The target is a DUF3606 domain-containing protein from Sphingobacteriaceae.

Target sequence: MDNPNWKGNPDRDRISLDEDYEVRYWSHKWGISPEQLTEAEQKAGSNIVRKVHDALCELGYMKPQIGN

Starting nanobody binder, numbered sequentially along the chain: QVQLQESGGGLVQPGGSLRLSCAASGDISSIKVVGWYRQAPGHQRELVAVKFSSGNTHYTESVKGRFTISRDNARKMVYLQMNSLKPEDTAVYYCNADDLSGYGSSYDEFDYWGQGTQVTVSS

Computed backbone of the complex, before any changes:
Amino acid sequence: MDNPNWKGNPDRDRISLDEDYEVRYWSHKWGISPEQLTEAEQKAGSNIVRKVHDALCELGYMKPQIGN
Amino acid sequence: QVQLQESGGGLVQPGGSLRLSCAASGDISSIKVVGWYRQAPGHQRELVAVKFSSGNTHYTESVKGRFTISRDNARKMVYLQMNSLKPEDTAVYYCNADDLSGYGSSYDEFDYWGQGTQVTVSS
Repeated sequence: MDNPNWKGNPDRDRISLDEDYEVRYWSHKWGISPEQLTEAEQKAGSNIVRKVHDALCELGYMKPQIGN
Repeated sequence: QVQLQESGGGLVQPGGSLRLSCAASGDISSIKVVGWYRQAPGHQRELVAVKFSSGNTHYTESVKGRFTISRDNARKMVYLQMNSLKPEDTAVYYCNADDLSGYGSSYDEFDYWGQGTQVTVSS
């Protein structure tokens, strides 16, 4: 039986494009447009933050960042 | 209109735990995002954890699985539970809150920061 960690694992490390404030947060933080964010999520096939960030880098909209 | 004050920092041995608290004063009903950032000497401030009112949460990779951000609206508190601490976690930790109501030129007006609390993990 696994002993679950009481640290409270987050299981929602995602960007919700239907939440306007999440779009505003990530667009501002990453210096990109909402359209670029949408394109990256479509390219990634995922709304997981790291995968969306990687897709933005592959599209040339962002430079890779250490510590993302 | 919002003021933030961090507490709970201190000196801890590697592998130890700390719980940082952030007390908010003022009207926090419009706040859409809370977060913790940290800054080590000679480094730029970096994101540690962010939590949205939607429940979505993001952690920087180096703390994922060890740190947990939480929010208590009734008590106007934001927390950072820090477990399995490492010497590289040593930094000043800052609480952040934003209502994201400002779009474009007014964005920074509603971006609130605390004064910071020192966390030191001895090697």

All structures and binding effects described here are predicted by computation, and none has been measured in a laboratory.

Round 1 applies p.Asn56Ile + p.Asp108Glu to the binder. Asn56, in CDR2, hydrogen-bonds to target Arg12, Ser16 and Glu22 and rests against target Arg14, while Asp108, in CDR3, has no steady contact. The variant ranks far worse than the starting design, which remains the baseline. No reliable binding pose emerges. Isoleucine cannot make the hydrogen bonds of an amide side chain, which is the likelier cause, although the two substitutions are not tested separately.

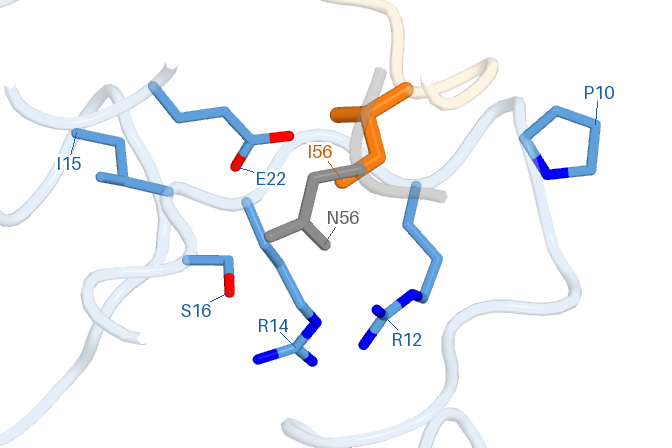
Binder p.Asn56Ile near target Arg12, Arg14, Ser16 and Glu22, with the old side chain gray, the new one orange and target residues blue. In every panel, a dashed line is a polar contact in that particular model; the description keeps to bonds found in a majority of the models.

Round 2 tries p.Phe52Arg + p.His58Tyr, both in CDR2. Binder Phe52 nestles among target Tyr21, Glu22, Tyr25 and Trp26, and binder His58 hydrogen-bonds to target Asp13 while touching target Trp26 and Val49. The calculation strongly disfavors the pair and cannot place the binder with confidence. Arginine probably fits poorly where a nonpolar ring sat, and tyrosine may be too long to reproduce histidine's hydrogen bond.

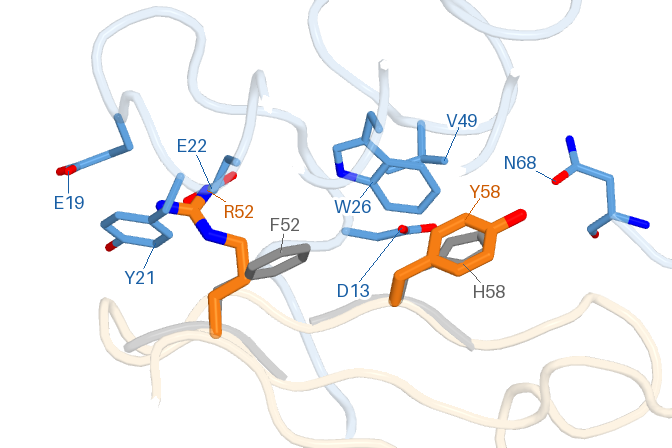
Binder p.Phe52Arg + p.His58Tyr overlaid on the baseline pose, with target Asp13, Tyr21, Glu22, Trp26 and Val49.

Round 3 combines p.Phe52Arg + p.Leu100Ile. Binder Phe52 occupies the target's aromatic patch, and Leu100, in CDR3, touches target Tyr21 and Tyr25 and has a backbone hydrogen bond with target Arg24. This variant is predicted to bind much more weakly, and its pose is unresolved. The recurrence of p.Phe52Arg casts suspicion on the arginine, so little can be concluded about the milder change at position 100.

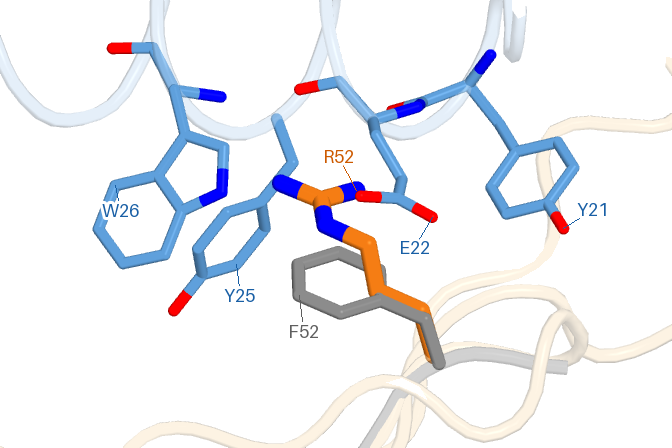
Binder p.Phe52Arg overlaid on the baseline pose, among target Tyr21, Glu22, Tyr25 and Trp26.

Round 4 makes p.Thr57Ile + p.Tyr59Leu in CDR2. Binder Thr57 shares a backbone-to-backbone hydrogen bond with target Arg12, and binder Tyr59 has no consistent partner on the target. The variant ranks better and becomes the baseline. Binder Ile57 keeps the backbone bond, and Leu59 stays out of contact. The pose shifts: binder Gly55 gains a backbone hydrogen bond with target Arg12, and binder Ser53 trades its hydrogen bond to target Tyr21 for packing. Neither substituted residue gains a contact, so the benefit may come indirectly from how the loop sits.

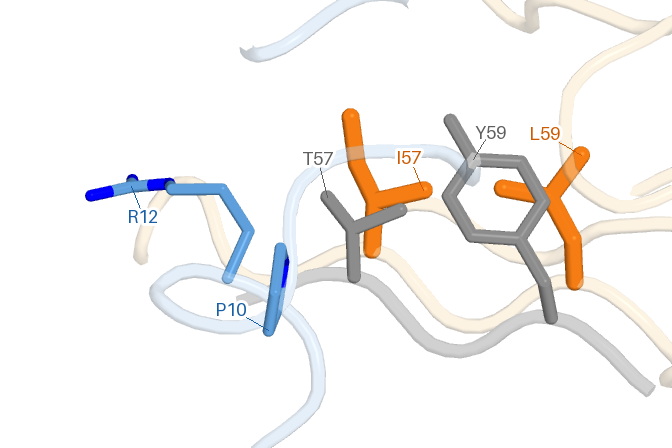
Binder p.Thr57Ile + p.Tyr59Leu, shown with target Pro10 and Arg12.

Round 5 turns to CDR3 with p.Leu100Phe + p.Ser105Asp. In the current baseline, binder Leu100 touches only target Tyr21, and binder Ser105 makes no steady contact. The pair is predicted to stabilize the complex, and both substitutions are carried forward. Binder Phe100 lies against target Tyr21, Arg24 and Tyr25, with a backbone hydrogen bond to that arginine. Binder Val33 now meets target Tyr21, while binder Gly55 loses its new bond. Since binder Asp105 finds no partner, the broad ring covering more of the target helix is the more plausible contributor.

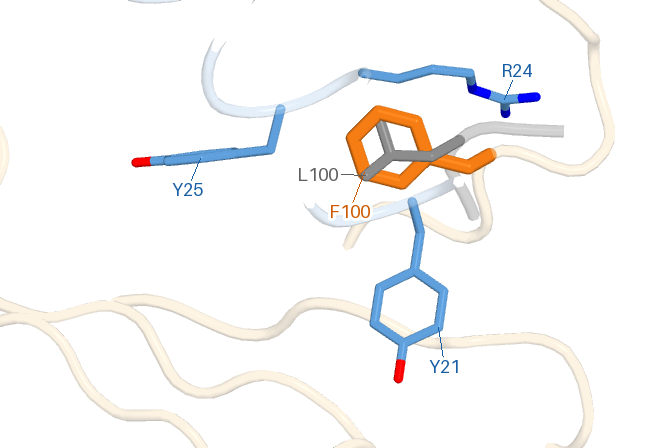
Binder p.Leu100Phe beside target Tyr21, Arg24 and Tyr25.

Round 6 tests p.Ser54Lys + p.Phe100Arg. Ser54, in CDR2, touches target Glu19, hydrogen-bonds to target Glu22 and has a backbone hydrogen bond with target Tyr21. Binder Phe100 covers target Tyr21, Arg24 and Tyr25. Predicted binding is far weaker, with no dependable pose. Lysine might seem suited to the nearby glutamates, but it may not fit in serine's space, and an arginine at position 100 could be repelled by target Arg24.

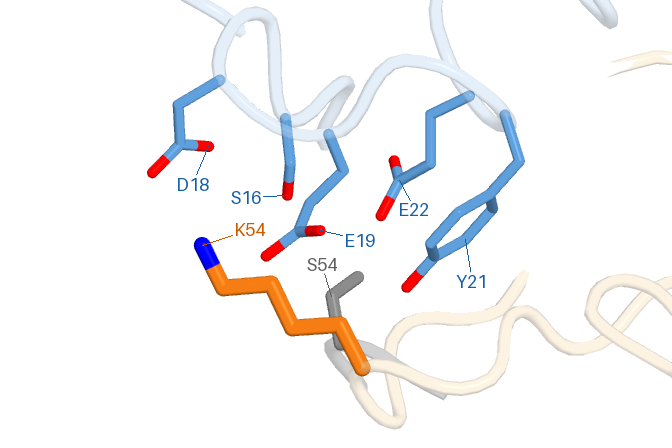
Binder p.Ser54Lys near target Asp18, Glu19, Tyr21 and Glu22.

Round 7 introduces p.Phe52Gly + p.Tyr107Pro. Binder Phe52 sits in the aromatic patch, and Tyr107, in CDR3, leans on target Arg24 and His28. The result ranks far below the baseline, and the binder has no settled position. Losing both rings presumably removes much of the packing surface, and glycine and proline may also alter the shapes of their loops.

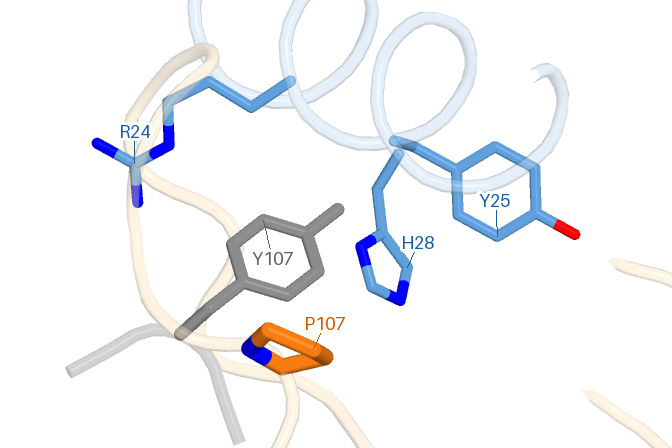
Binder p.Tyr107Pro superimposed on the baseline pose, with target Arg24, Tyr25 and His28.

Round 8 pairs p.His58Arg + p.Asp108Tyr. Binder His58 hydrogen-bonds to target Asp13 and packs against it and target Trp26 and Val49, whereas binder Asp108 only grazes target His28. The substitutions are predicted to destabilize the complex greatly, leaving no trustworthy contacts to inspect. Arginine could in principle pair with the aspartate, but a compact ring that both packs and hydrogen-bonds may suit this site better.

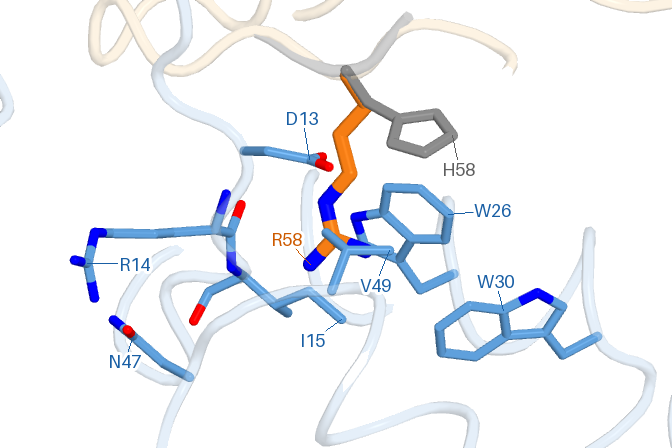
Binder p.His58Arg overlaid on the baseline pose, near target Asp13, Trp26 and Val49.

Round 9 brings p.Ser54Trp + p.Ile57Glu. Binder Ser54 contacts target Glu19, Tyr21 and Glu22, and binder Ile57 holds the backbone bond to target Arg12. The variant is heavily disfavored by the calculation, which finds no convincing arrangement. Tryptophan probably crowds the serine site and sacrifices its hydroxyl bond, though the glutamate may contribute too.

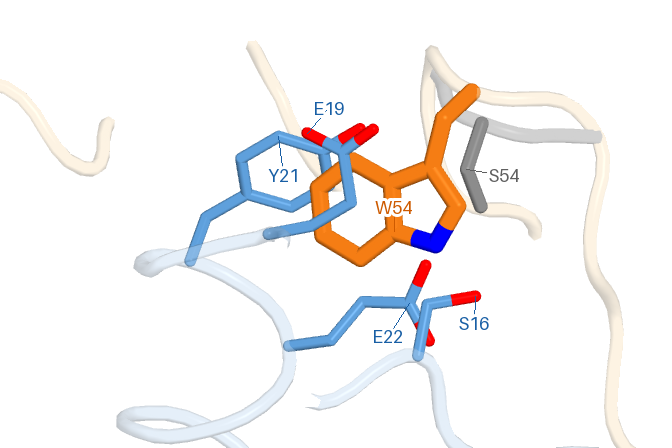
Binder p.Ser54Trp placed on the baseline pose, with target Glu19, Tyr21 and Glu22.

Round 10 examines p.Lys32Asn + p.Phe100Ser. Lys32, in CDR1, rests on target Tyr21, which binder Phe100 also touches along with target Arg24 and Tyr25. This design is predicted to bind much more weakly. Its pose is uncertain, but both replacements are shorter and polar, so they likely leave the ring of target Tyr21 poorly covered.

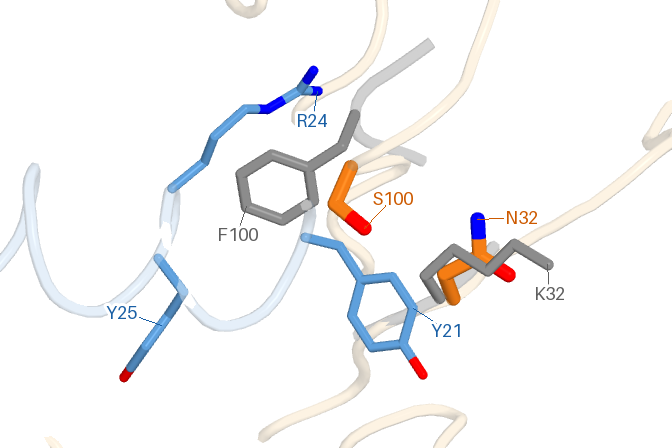
Binder p.Lys32Asn + p.Phe100Ser overlaid on the baseline pose, with target Tyr21, Arg24 and Tyr25.

Round 11 makes p.Leu59Tyr + p.Glu109Leu, restoring the original tyrosine in CDR2 and removing a charge from CDR3. Neither outgoing residue has a steady target contact. The calculation favors this variant, which becomes the baseline. Binder Tyr59 remains out of contact, and binder Leu109 only brushes target Arg24 and His28. The pose shifts, and binder Tyr107 loses its packing against target His28. These contacts do not readily explain the gain.

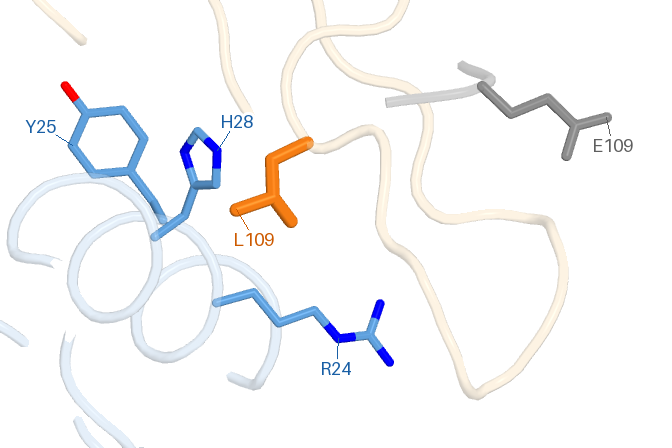
Binder p.Glu109Leu near target Arg24, Tyr25 and His28, with the previous binder laid onto the new pose.

Round 12 tries p.Lys32Gly + p.Ser54Thr. Both original binder residues contact target Tyr21, and the serine also meets target Glu19 and Glu22. The pair ranks far worse and yields no reliable pose. Glycine removes the side chain that lay on the tyrosine, while threonine keeps a hydroxyl but adds a methyl group where space may be tight. Either could be responsible.

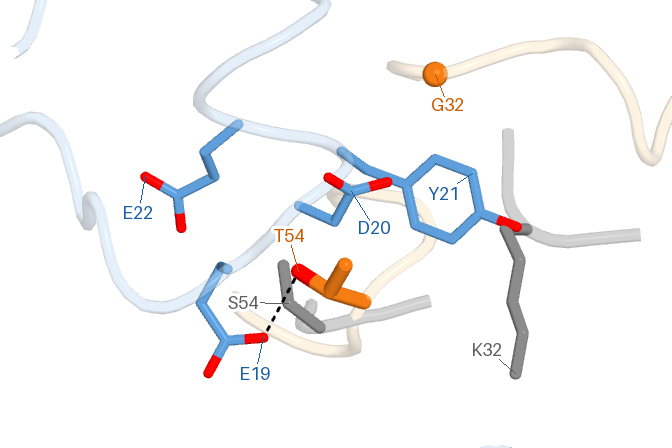
Binder p.Lys32Gly + p.Ser54Thr beside target Glu19, Tyr21 and Glu22.

Round 13 changes neighbors in CDR2 with p.Gly55Asp + p.Asn56Tyr. Binder Gly55 lightly touches target Arg12, and binder Asn56 now hydrogen-bonds to target Ser16, Glu22 and the backbone of Arg14. A large destabilization is predicted, and the binder cannot be confidently positioned. Tyrosine is probably too large to reproduce asparagine's network, and the turn may also need the backbone freedom of glycine.

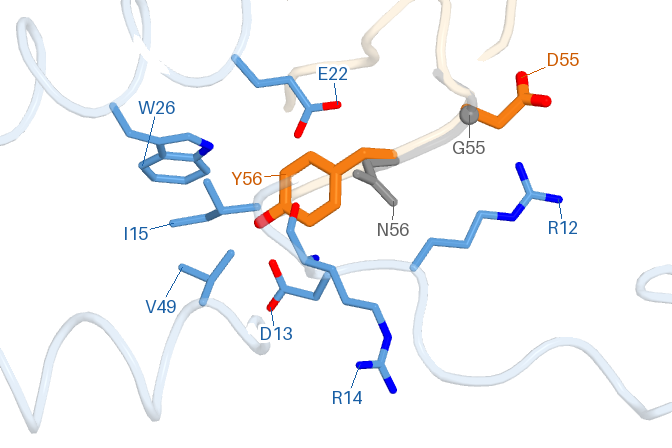
Binder p.Gly55Asp + p.Asn56Tyr superimposed on the baseline pose, with target Arg12, Arg14 and Glu22.

Round 14 applies p.Ile57Ala + p.Leu109Phe. Binder Ile57 now packs against target Arg12 as well as bonding to its backbone, and binder Leu109 skims target Arg24 and His28. The variant ranks far worse. In a shifted pose, binder Ala57 keeps the backbone bond and touches target Asp11, and binder Phe109 packs against target Arg24. Binder Val34 and Lys51 reach target Trp6, and that lysine exchanges an unfavorable proximity to target Arg12 for a salt bridge with target Asp11.

These changes look attractive and do not account for the outcome, a reminder that new contacts need not make a better design. One possibility is that a beta-branched residue at binder position 57, such as threonine or isoleucine, helps hold the strand in shape.

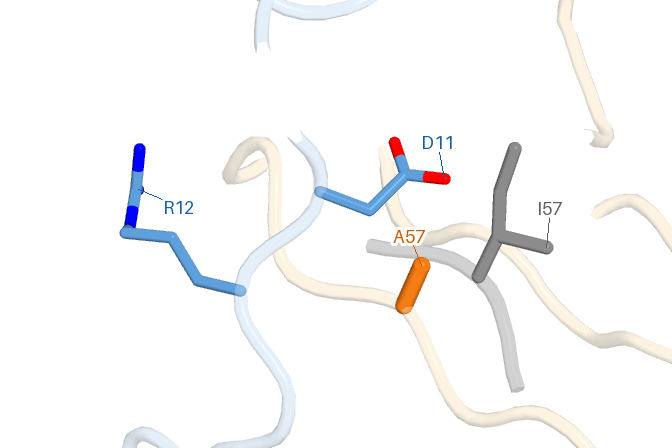
Binder p.Ile57Ala next to target Asp11 and Arg12.

Round 15 tests p.Val50Trp + p.Phe52Lys in CDR2. Binder Val50 touches target Tyr25, part of the aromatic patch that binder Phe52 occupies. Much weaker binding is predicted, without a credible pose. Lysine joins arginine and glycine as a replacement for Phe52 seen only in poorly ranked variants, which suggests that the ring matters. The bulky tryptophan could also crowd target Tyr25.

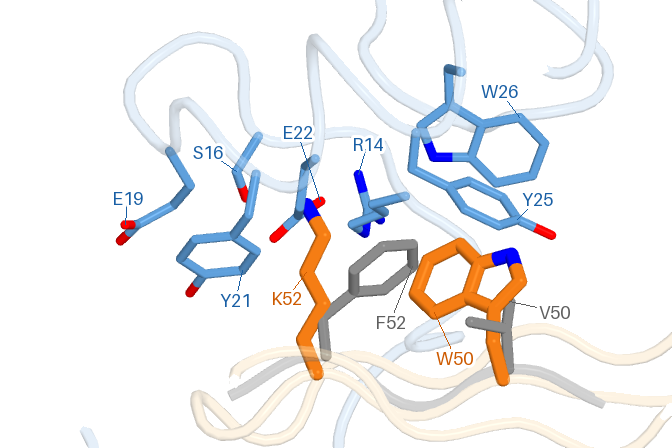
Binder p.Val50Trp + p.Phe52Lys overlaid on the baseline pose, with target Tyr21, Glu22, Tyr25 and Trp26.

Round 16 combines p.Ser53Phe + p.Asn56Thr. Ser53, in CDR2, has only a glancing contact with target Tyr21, while binder Asn56 bonds to target Arg14, Ser16 and Glu22. The calculation strongly disfavors the variant and leaves its pose undefined. Threonine is polar, but it probably lacks the reach and geometry of the amide. The added phenylalanine may carry its own cost.

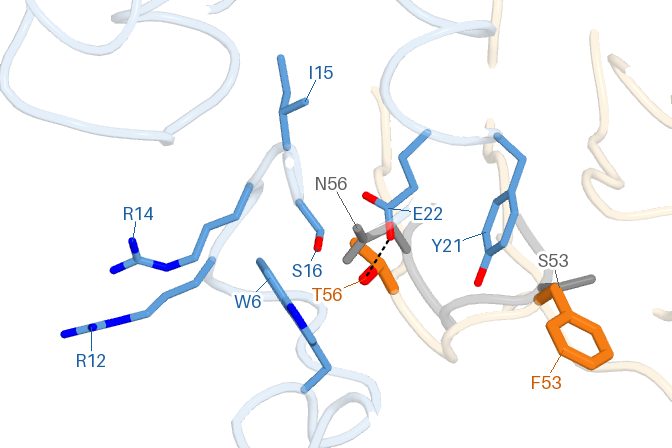
Binder p.Ser53Phe + p.Asn56Thr with target Arg14, Ser16, Tyr21 and Glu22.

Round 17 introduces p.Lys32Ile + p.Phe110Glu. Binder Lys32 lies against target Tyr21, and Phe110, in CDR3, has no lasting target contact. Together they are predicted to destabilize the complex severely, and no clear binding mode appears. Branched isoleucine may not lie along the tyrosine as lysine's long chain does. Alternatively, Phe110 may support the binder's own loop in a way that glutamate cannot.

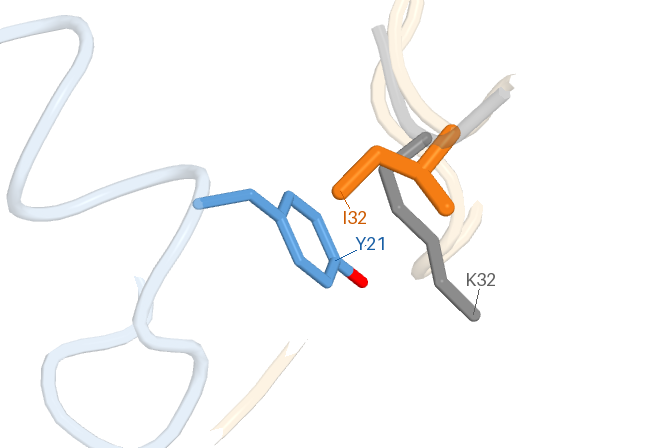
Binder p.Lys32Ile placed on the baseline pose, beside target Tyr21.

Round 18 makes p.Val50Asn + p.His58Trp. Binder Val50 contacts target Tyr25, and binder His58 bridges target Asp13, Trp26 and Val49. The design ranks far worse, with a pose too uncertain to interpret. Asparagine puts a polar group at a nonpolar contact, and tryptophan, like tyrosine and arginine before it, may be too large for the histidine site.

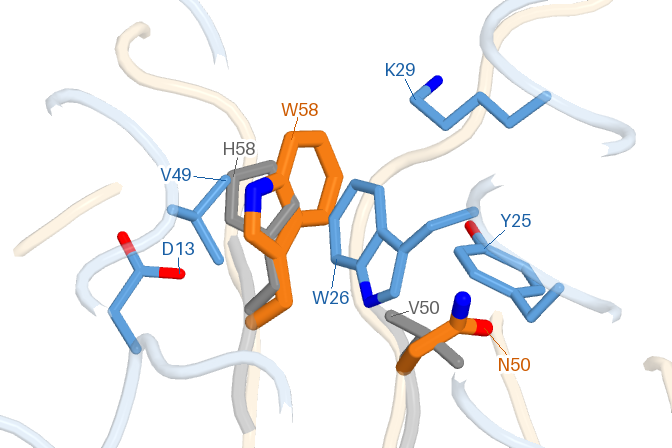
Binder p.Val50Asn + p.His58Trp overlaid on the baseline pose, with target Asp13, Tyr25, Trp26 and Val49.

The best design overall is the baseline from round 11, which differs from the start by p.Thr57Ile + p.Leu100Phe + p.Ser105Asp + p.Glu109Leu. It ranks far better than the starting design, and its interface is predicted with moderate confidence.

Final binder sequence: QVQLQESGGGLVQPGGSLRLSCAASGDISSIKVVGWYRQAPGHQRELVAVKFSSGNIHYTESVKGRFTISRDNARKMVYLQMNSLKPEDTAVYYCNADDFSGYGDSYDLFDYWGQGTQVTVSS

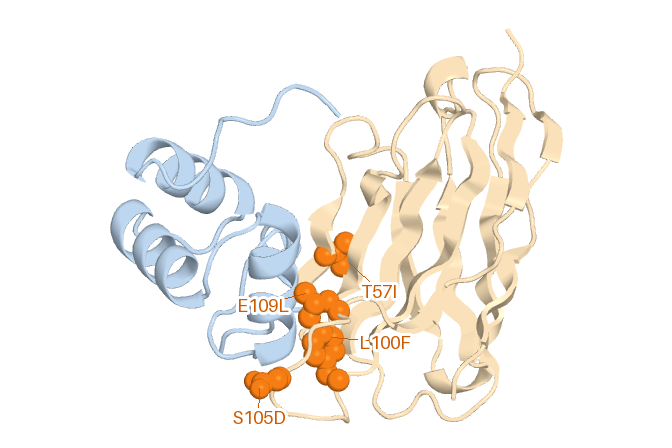
The whole final complex, with the target pale blue, the binder pale orange and side chains that differ from the start as orange spheres.

The predictions favor a binder that covers the target's helical Tyr21, Tyr25 and Trp26 with aromatic and nonpolar surface. Binder Phe52 is central, supported by compact valines at positions 33 and 50, the long chain of Lys32, and a phenylalanine at position 100 that reaches target Tyr21 and Arg24. Beside this patch, they favor compact polar side chains in CDR2: Ser54 for target Glu22, Asn56 for target Arg14, Ser16 and Glu22, and His58 for target Asp13, which also forms a salt bridge with binder Lys64. Binder position 57 pairs with the backbone of target Arg12, and isoleucine there adds packing in the final model.

The calculation disfavors variants that put a positive charge or glycine at binder position 52, arginine or serine at 100, or larger side chains at 54 or 58, as well as those that replace Lys32, Val50 or Asn56. Because every round changes two residues at once, these preferences are inferences, firmest at binder positions 52, 54, 56 and 58 in CDR2 and 32 in CDR1, where several different replacements all point the same way.